# Ranking minibinder variants against Mini-ribonuclease 3

A proline set within a helix is the most distinctive residue of this site on Mini-ribonuclease 3 from Negativicoccus succinicivorans. Its ring lies on a helical surface that mixes aliphatic side chains and threonines with charged groups. The binder was a helical miniprotein of 64 residues. All structures and binding effects described here were inferred by computation, and none was observed in an experiment.

Target sequence: MKFKQYLYLRDEAIERLAQGTTTEEEWDLQTYAFVGDAVYSVFVRTRLAATGIPKTRVLHDLAARLVAAKNQSAVLRTLWDTLTEEERDLCRRARNLSLHAPASATLVEYQQSTAWEALLGYCYRHDQKERLETLLQTAWPIAQEVMRHEIQSQT

Starting binder sequence: NSDDDEDERRFRRILIYALMRQIREEHAKGNTAVVRAQAILAVRLVREGAQDLAPEVAALIRSL

A model of the two together, with the target as the first chain:
Amino acid sequence: MKFKQYLYLRDEAIERLAQGTTTEEEWDLQTYAFVGDAVYSVFVRTRLAATGIPKTRVLHDLAARLVAAKNQSAVLRTLWDTLTEEERDLCRRARNLSLHAPASATLVEYQQSTAWEALLGYCYRHDQKERLETLLQTAWPIAQEVMRHEIQSQT
Amino acid sequence: NSDDDEDERRFRRILIYALMRQIREEHAKGNTAVVRAQAILAVRLVREGAQDLAPEVAALIRSL
Repeated sequence: MKFKQYLYLRDEAIERLAQGTTTEEEWDLQTYAFVGDAVYSVFVRTRLAATGIPKTRVLHDLAARLVAAKNQSAVLRTLWDTLTEEERDLCRRARNLSLHAPASATLVEYQQSTAWEALLGYCYRHDQKERLETLLQTAWPIAQEVMRHEIQSQT
Repeated sequence: NSDDDEDERRFRRILIYALMRQIREEHAKGNTAVVRAQAILAVRLVREGAQDLAPEVAALIRSL
């Protein structure tokens, strides 16, 4: 994206926020993933906070492991056949949008994590509260076991 | 290779037991939709490669 285009879109977004302007159109799948990242982070962080561990450095480390692309990829892979066909179609389209992965993940892992987040963001945007809770609660034991296995393989 | 296959089978079995524990907890909370989703996943994992756990998973489901 050219820097002039960035500045234009930045200033347009700032103006729309100030006016309370909202869109009625479907979000792009990357926008769903943008929101879904926060949805998943809140879910993970509230569960970590509920442990009562008083050191946020520990909580941040575990949160980073639980939300890492590798972990989210394993979550989506494990849940895949339990999803509806519509949910699988959304995930397929979302994972095809990512062309570059961060150094800490393979491209496939990053694509899968984007798809997982897009699914959560979609459920959130469309007020599918019961489905969102079911997805998150079913993902939770998977995410924990992936993290536990990762930590044990490091010792 | 065989080490990766053994790790996958071990992970699957650990996950099944973790799901069974969480199914009991969510059932006690009355979270019926969550219990159903977790039970479906547990059954699928058993069928994929932990058939010896089928009786235990079935017994849990019958008790709900």

In the starting model, binder helix 1 laid F11, I14, L15, L19 and Q22 along the target from that proline, P141, to V146. Binder helix 2 used V34, Q38, L41 and R44 to cover the surface from target T134 and Q137 across to T78, D81 and T82. Each mutant was built on and compared with the best design so far, called the template.

## 1. Q22I and R44S

The mutant combining Q22I in helix 1 with R44S in helix 2 was predicted to bind more weakly. In the template, binder Q22 rested on target P141, while binder R44 formed a salt bridge with target D81 and a hydrogen bond to the backbone of T78. The mutant could not be placed reliably, so its contacts were unknown. Serine has neither the reach nor the charge of arginine, which suggested a cause, but this pair did not separate the two edits.

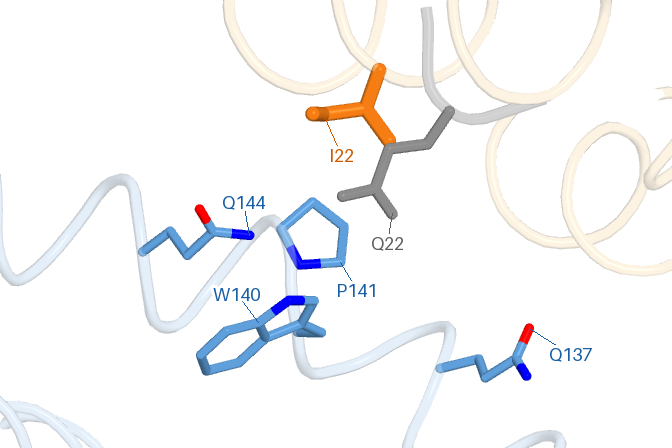
Q22I is shown near target Q137, W140, P141 and Q144, with the old side chain gray, the new one orange and target residues blue. These views use one predicted model apiece and draw its polar contacts as dashes; some don't hold up in repeat predictions, and the text doesn't count them.

## 2. R62E

R62E, a charge reversal in binder helix 3, was predicted to be neutral. Neither the arginine nor the glutamate kept any lasting contact with the target, which probably explained the indifference. Binder F11 picked up a contact with target H149, but with no clear benefit, and the edit was not carried forward.

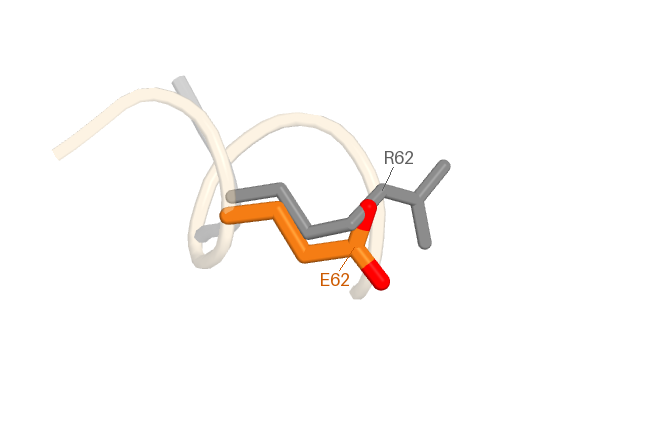
R62E is shown with no target residue near enough to be drawn.

## 3. Q22I and L41H

Pairing Q22I with L41H made the modelled interaction much weaker. Binder L41, on helix 2, had been nestled among target T78, T82 and I142, where a leucine can meet the threonine methyl groups and the isoleucine. No trustworthy arrangement emerged for the mutant. A polar, rigid imidazole plausibly suited that spot poorly, although the change beside target P141 may have contributed too.

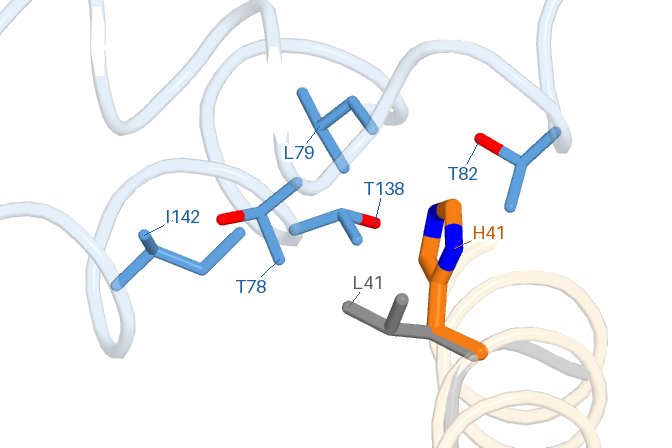
L41H is shown laid onto the earlier design's pose, among target T78, L79, T82, T138 and I142.

## 4. Q22S and L60V

Q22S together with L60V was predicted to be tolerated, ranking about level with the template. The short serine only grazed target P141, and binder L15 also lost its contact with that proline. Binder position 60, in helix 3, had no stable target contact as either leucine or valine. The glutamine at 22 therefore seemed to contribute little, and the template stayed as it was.

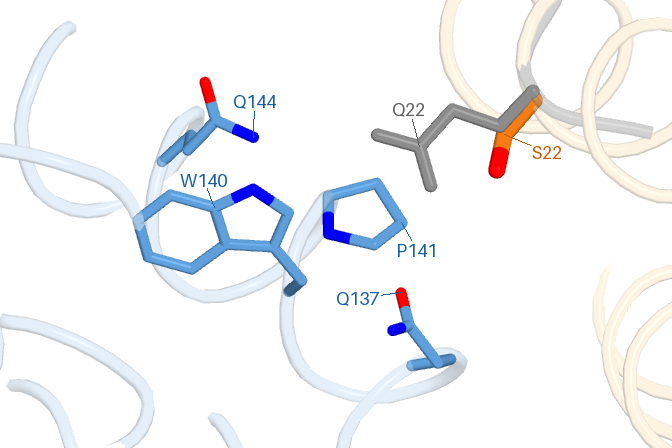
Q22S is shown beside target Q137, W140, P141 and Q144.

## 5. L15F

L15F in helix 1 was predicted to be severely damaging. The binder's leucine had sat against target P141 and I142, whereas the phenylalanine mutant had no dependable docked structure. Both side chains are hydrophobic, so size and shape were the likely problem. Where two helices already pack closely, a broad aromatic ring may be unable to fit without pushing them apart.

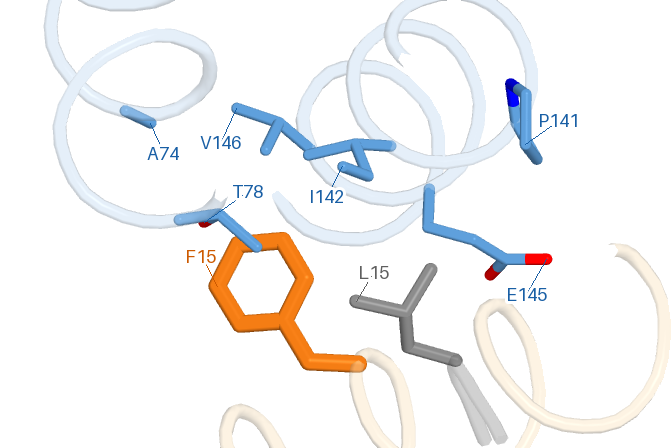
L15F is shown with target A74, T78, P141, I142, E145 and V146.

## 6. R44A

With R44A alone, the binder underperformed in silico. Alanine could provide neither the salt bridge to target D81 nor the hydrogen bond to the T78 backbone, and the model gave no reliable placement for the mutant. This single edit supported a real role for the arginine. It also suggested that losing R44 could have been enough to account for mutant 1.

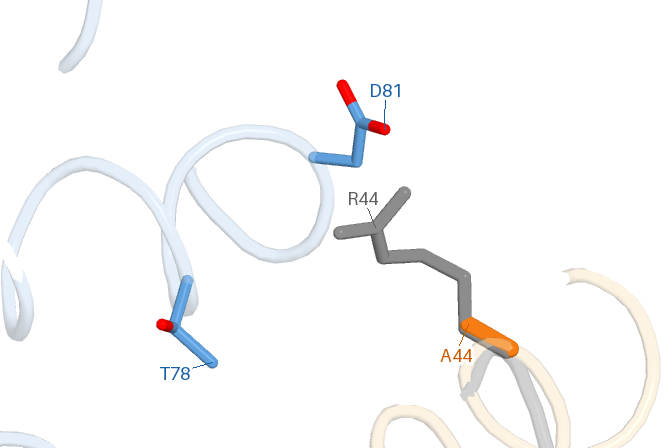
R44A is shown opposite target T78 and D81.

## 7. L41F

The L41F mutant was predicted to bind far more weakly. Its position on the target was too uncertain to show what became of the leucine's contacts with target T78, T82 and I142. Phenylalanine kept the position nonpolar, so hydrophobicity alone was apparently insufficient. Taken with the histidine in mutant 3, this pointed to a space poorly shaped for flat rings.

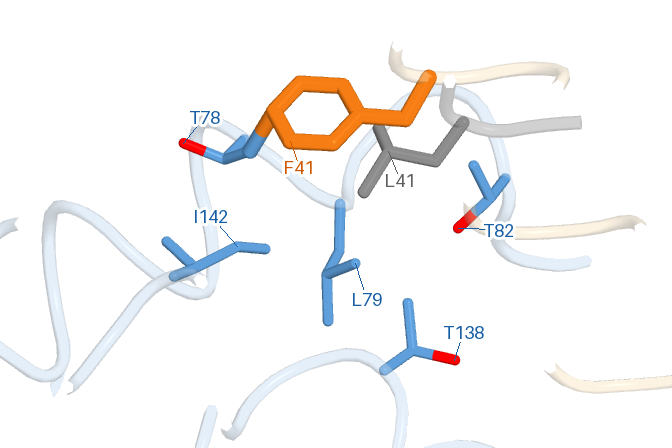
L41F is shown among target T78, L79, T82, T138 and I142.

## 8. I14R

I14R in helix 1 was predicted to be advantageous, and this mutant became the template. The isoleucine had simply leaned against target E145. Arginine preserved that packing while adding a salt bridge to E145 and a hydrogen bond to target H149. Nearby, binder F11 gained contact with H149, and binder L15 with E145.

The likely lesson was that a hydrophobic residue facing a carboxylate leaves the charge without a partner. Arginine offers both a hydrocarbon stem for packing and a positive tip for pairing.

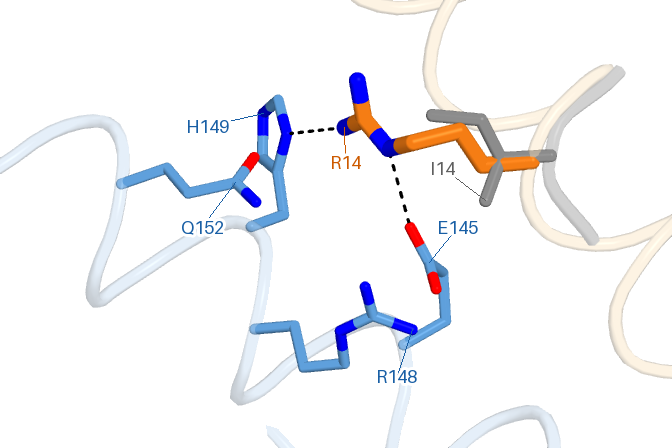
I14R is shown with target E145, R148, H149 and Q152.

## 9. F11Y

Adding a hydroxyl through F11Y weakened the modelled interaction. In the template, this helix 1 phenylalanine lay across target E145, V146 and H149. Tyrosine held on to E145 and V146 but lost H149, while binder V34 recovered a contact with target T134 seen in the starting design. The hydroxyl may have shifted the ring or been costly to remove from water. Phenylalanine was retained.

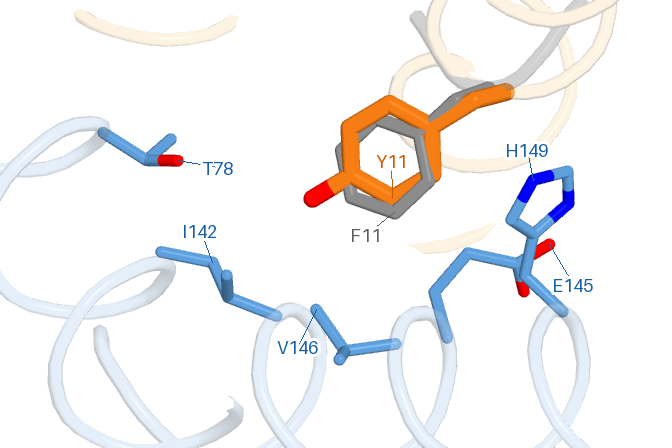
F11Y is shown near target T78, I142, E145, V146 and H149.

## 10. E26H

The E26H mutant outperformed the template in silico by a wide margin and replaced it. The glutamate, late in binder helix 1, had only brushed target Q137, whereas histidine settled against it. Binder V34 with target T134 and binder L41 with target T82, both contacts of the starting design, were also regained.

An imidazole can lie against a glutamine amide, and a mostly neutral ring is easier to bury partly than a carboxylate. Either property could have helped.

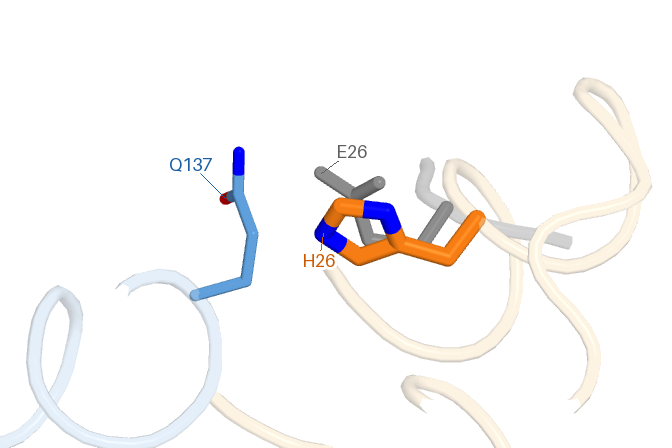
E26H is shown next to target Q137.

## 11. Q38K

Q38K in helix 2 was predicted to be strongly deleterious. The binder's glutamine had donated a hydrogen bond to the backbone of target Q137 while lying against T138. Lysine kept the hydrogen bond but rested on Q137 instead. Binder F11 also lost target H149, and binder L41 lost target T82.

Keeping the hydrogen bond was evidently not enough. The longer, charged side chain may have disturbed the seating of both binder helices.

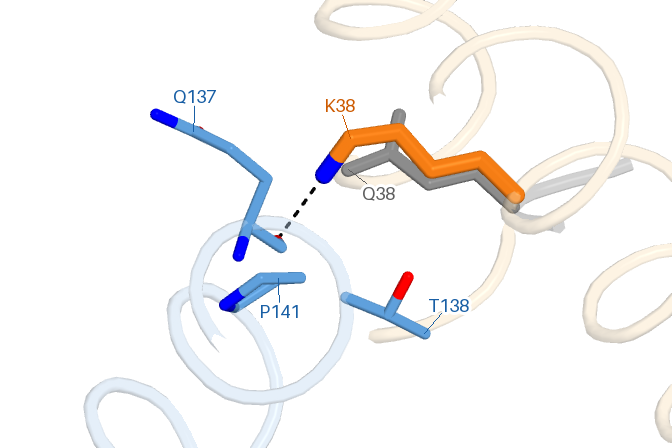
Q38K is shown with target Q137, T138 and P141.

## 12. L41Q

After L41Q, the modelled interaction became far weaker. Leucine had fitted against target T78, T82 and I142, but glutamine merely skimmed those residues, along with L79 and T138. Packing was also lost between binder R14 and target E145, binder L15 and target P141, and binder A33 and target E130. Glutamine is close to leucine in size, so the probable fault was a polar amide in a place suited to hydrocarbon.

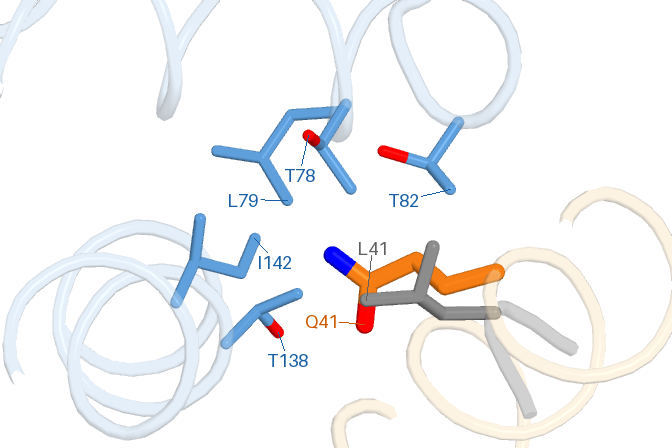
L41Q is shown surrounded by target T78, L79, T82, T138 and I142.

## 13. H26D

H26D gave a binder predicted to bind more weakly than the template. Aspartate failed to maintain the histidine's contact with target Q137, and binder Q22 came away from target P141. Both acidic residues tried at binder position 26 thus ranked below histidine. That fitted a preference for a ring, a dislike of negative charge, or both, and histidine stayed.

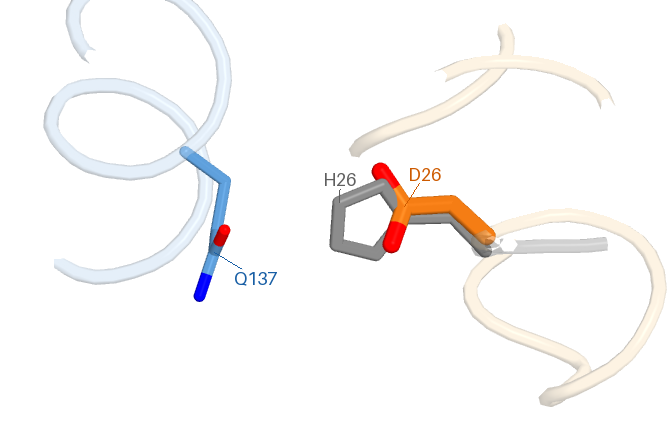
H26D is shown beside target Q137.

## 14. S2N

S2N, at the beginning of binder helix 1, left predicted binding essentially unchanged. Neither serine nor asparagine engaged the target consistently. An exchange of small polar residues away from the interface would be expected to matter little, and it was not kept.

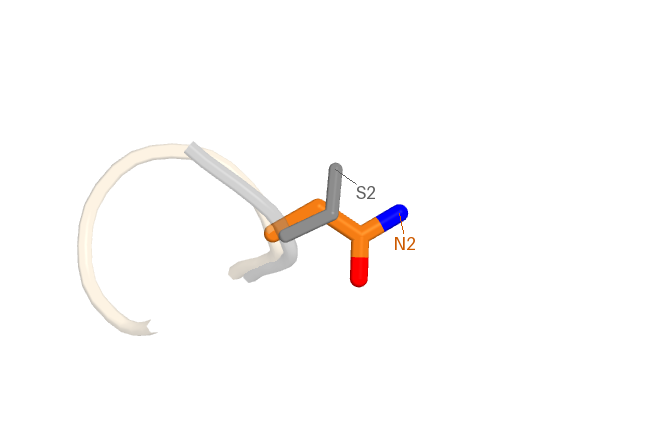
S2N is shown without target residues, since none lies close enough to be drawn.

## 15. Q22F and L41I

With Q22F and L41I together, the binder was predicted to bind much more tightly, and both edits entered the template. Where binder Q22 had reached only target P141, phenylalanine covered W140 as well. Binder I41 kept target T82 but exchanged the leucine's contacts with T78 and I142 for L79.

The surrounding interface adjusted too. Binder A18 met target E145, and binder A37 met target T82 and T138. Meanwhile, binder R14, L15 and A33 lost their packing against target E145, P141 and E130, respectively.

Aromatic rings pack well against proline and tryptophan, and isoleucine kept position 41 aliphatic while changing its branching. The new alanine contacts hinted at a closer fit of the helices. Neither edit was tested alone, however, so the predicted gain belonged to the pair.

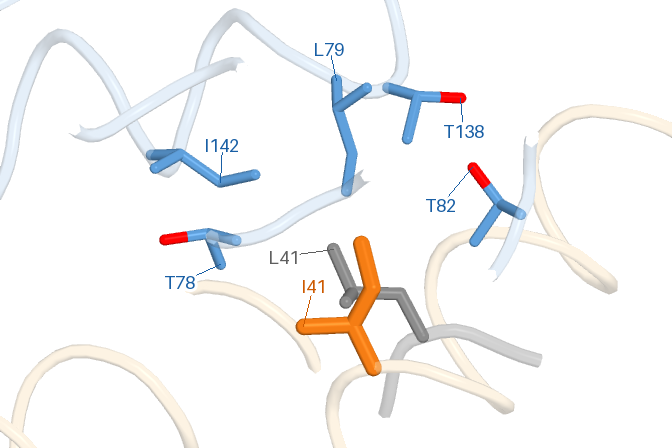
L41I is shown among target T78, L79, T82, T138 and I142.

## 16. D7K and L15N

The helix 1 edits D7K and L15N were together predicted to be highly damaging, and were not kept. Binder D7 had packed against target H149 and hydrogen bonded to it, whereas lysine made only glancing contact. Binder N15 still met target E145 but lost the leucine's contact with I142. A new hydrogen bond from binder Q38 to the target T138 backbone and packing of binder R44 against target T78 did not compensate. Either the lost polar partner or the lost hydrophobic packing could have been responsible.

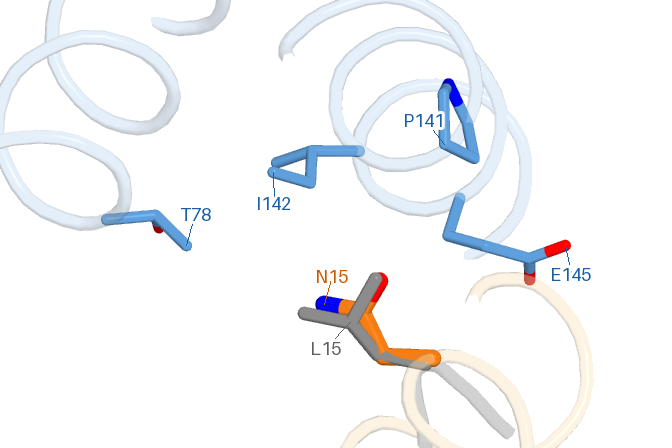
L15N is shown with target T78, P141, I142 and E145.

## The resulting design and what the target wanted

The best design overall was mutant 15, which carried I14R, Q22F, E26H and L41I. It far outperformed the starting design in silico, and its interface was modelled with confidence.

Final binder sequence: NSDDDEDERRFRRRLIYALMRFIREHHAKGNTAVVRAQAIIAVRLVREGAQDLAPEVAALIRSL

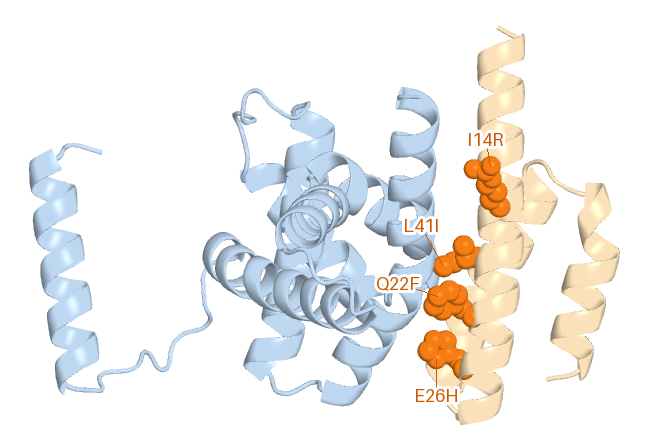
The whole final complex is shown with the target pale blue, the binder pale orange and the side chains that differ from the start as orange spheres.

On binder helix 1, the predictions favored phenylalanine at 11 over target E145, V146 and H149, leucine at 15 against I142, and histidine at 26 against Q137. They preferred arginine to isoleucine at 14, although in the final model it hydrogen bonded to target Q152 in place of its earlier partners. Phenylalanine at 22, covering target W140 and P141, was favored jointly with isoleucine at 41. Aspartate at 7 paired with target H149, but its contribution was never isolated.

On binder helix 2, the predictions favored a branched aliphatic residue at 41 beside target T82, glutamine at 38 reaching the Q137 backbone, and arginine at 44 to pair with D81 and the T78 backbone. Edits away from the interface made little computed difference.

The predictions argued against phenylalanine at binder positions 15 and 41, glutamine at 41, tyrosine at 11, lysine at 38, an acidic residue at 26 and a short side chain at 44. Asparagine at 15 and histidine at 41 were also suspect, though each was tried only alongside another edit. Overall, the models favored a closely fitted aliphatic center, with aromatic rings on its flanks and charged partners at the rim.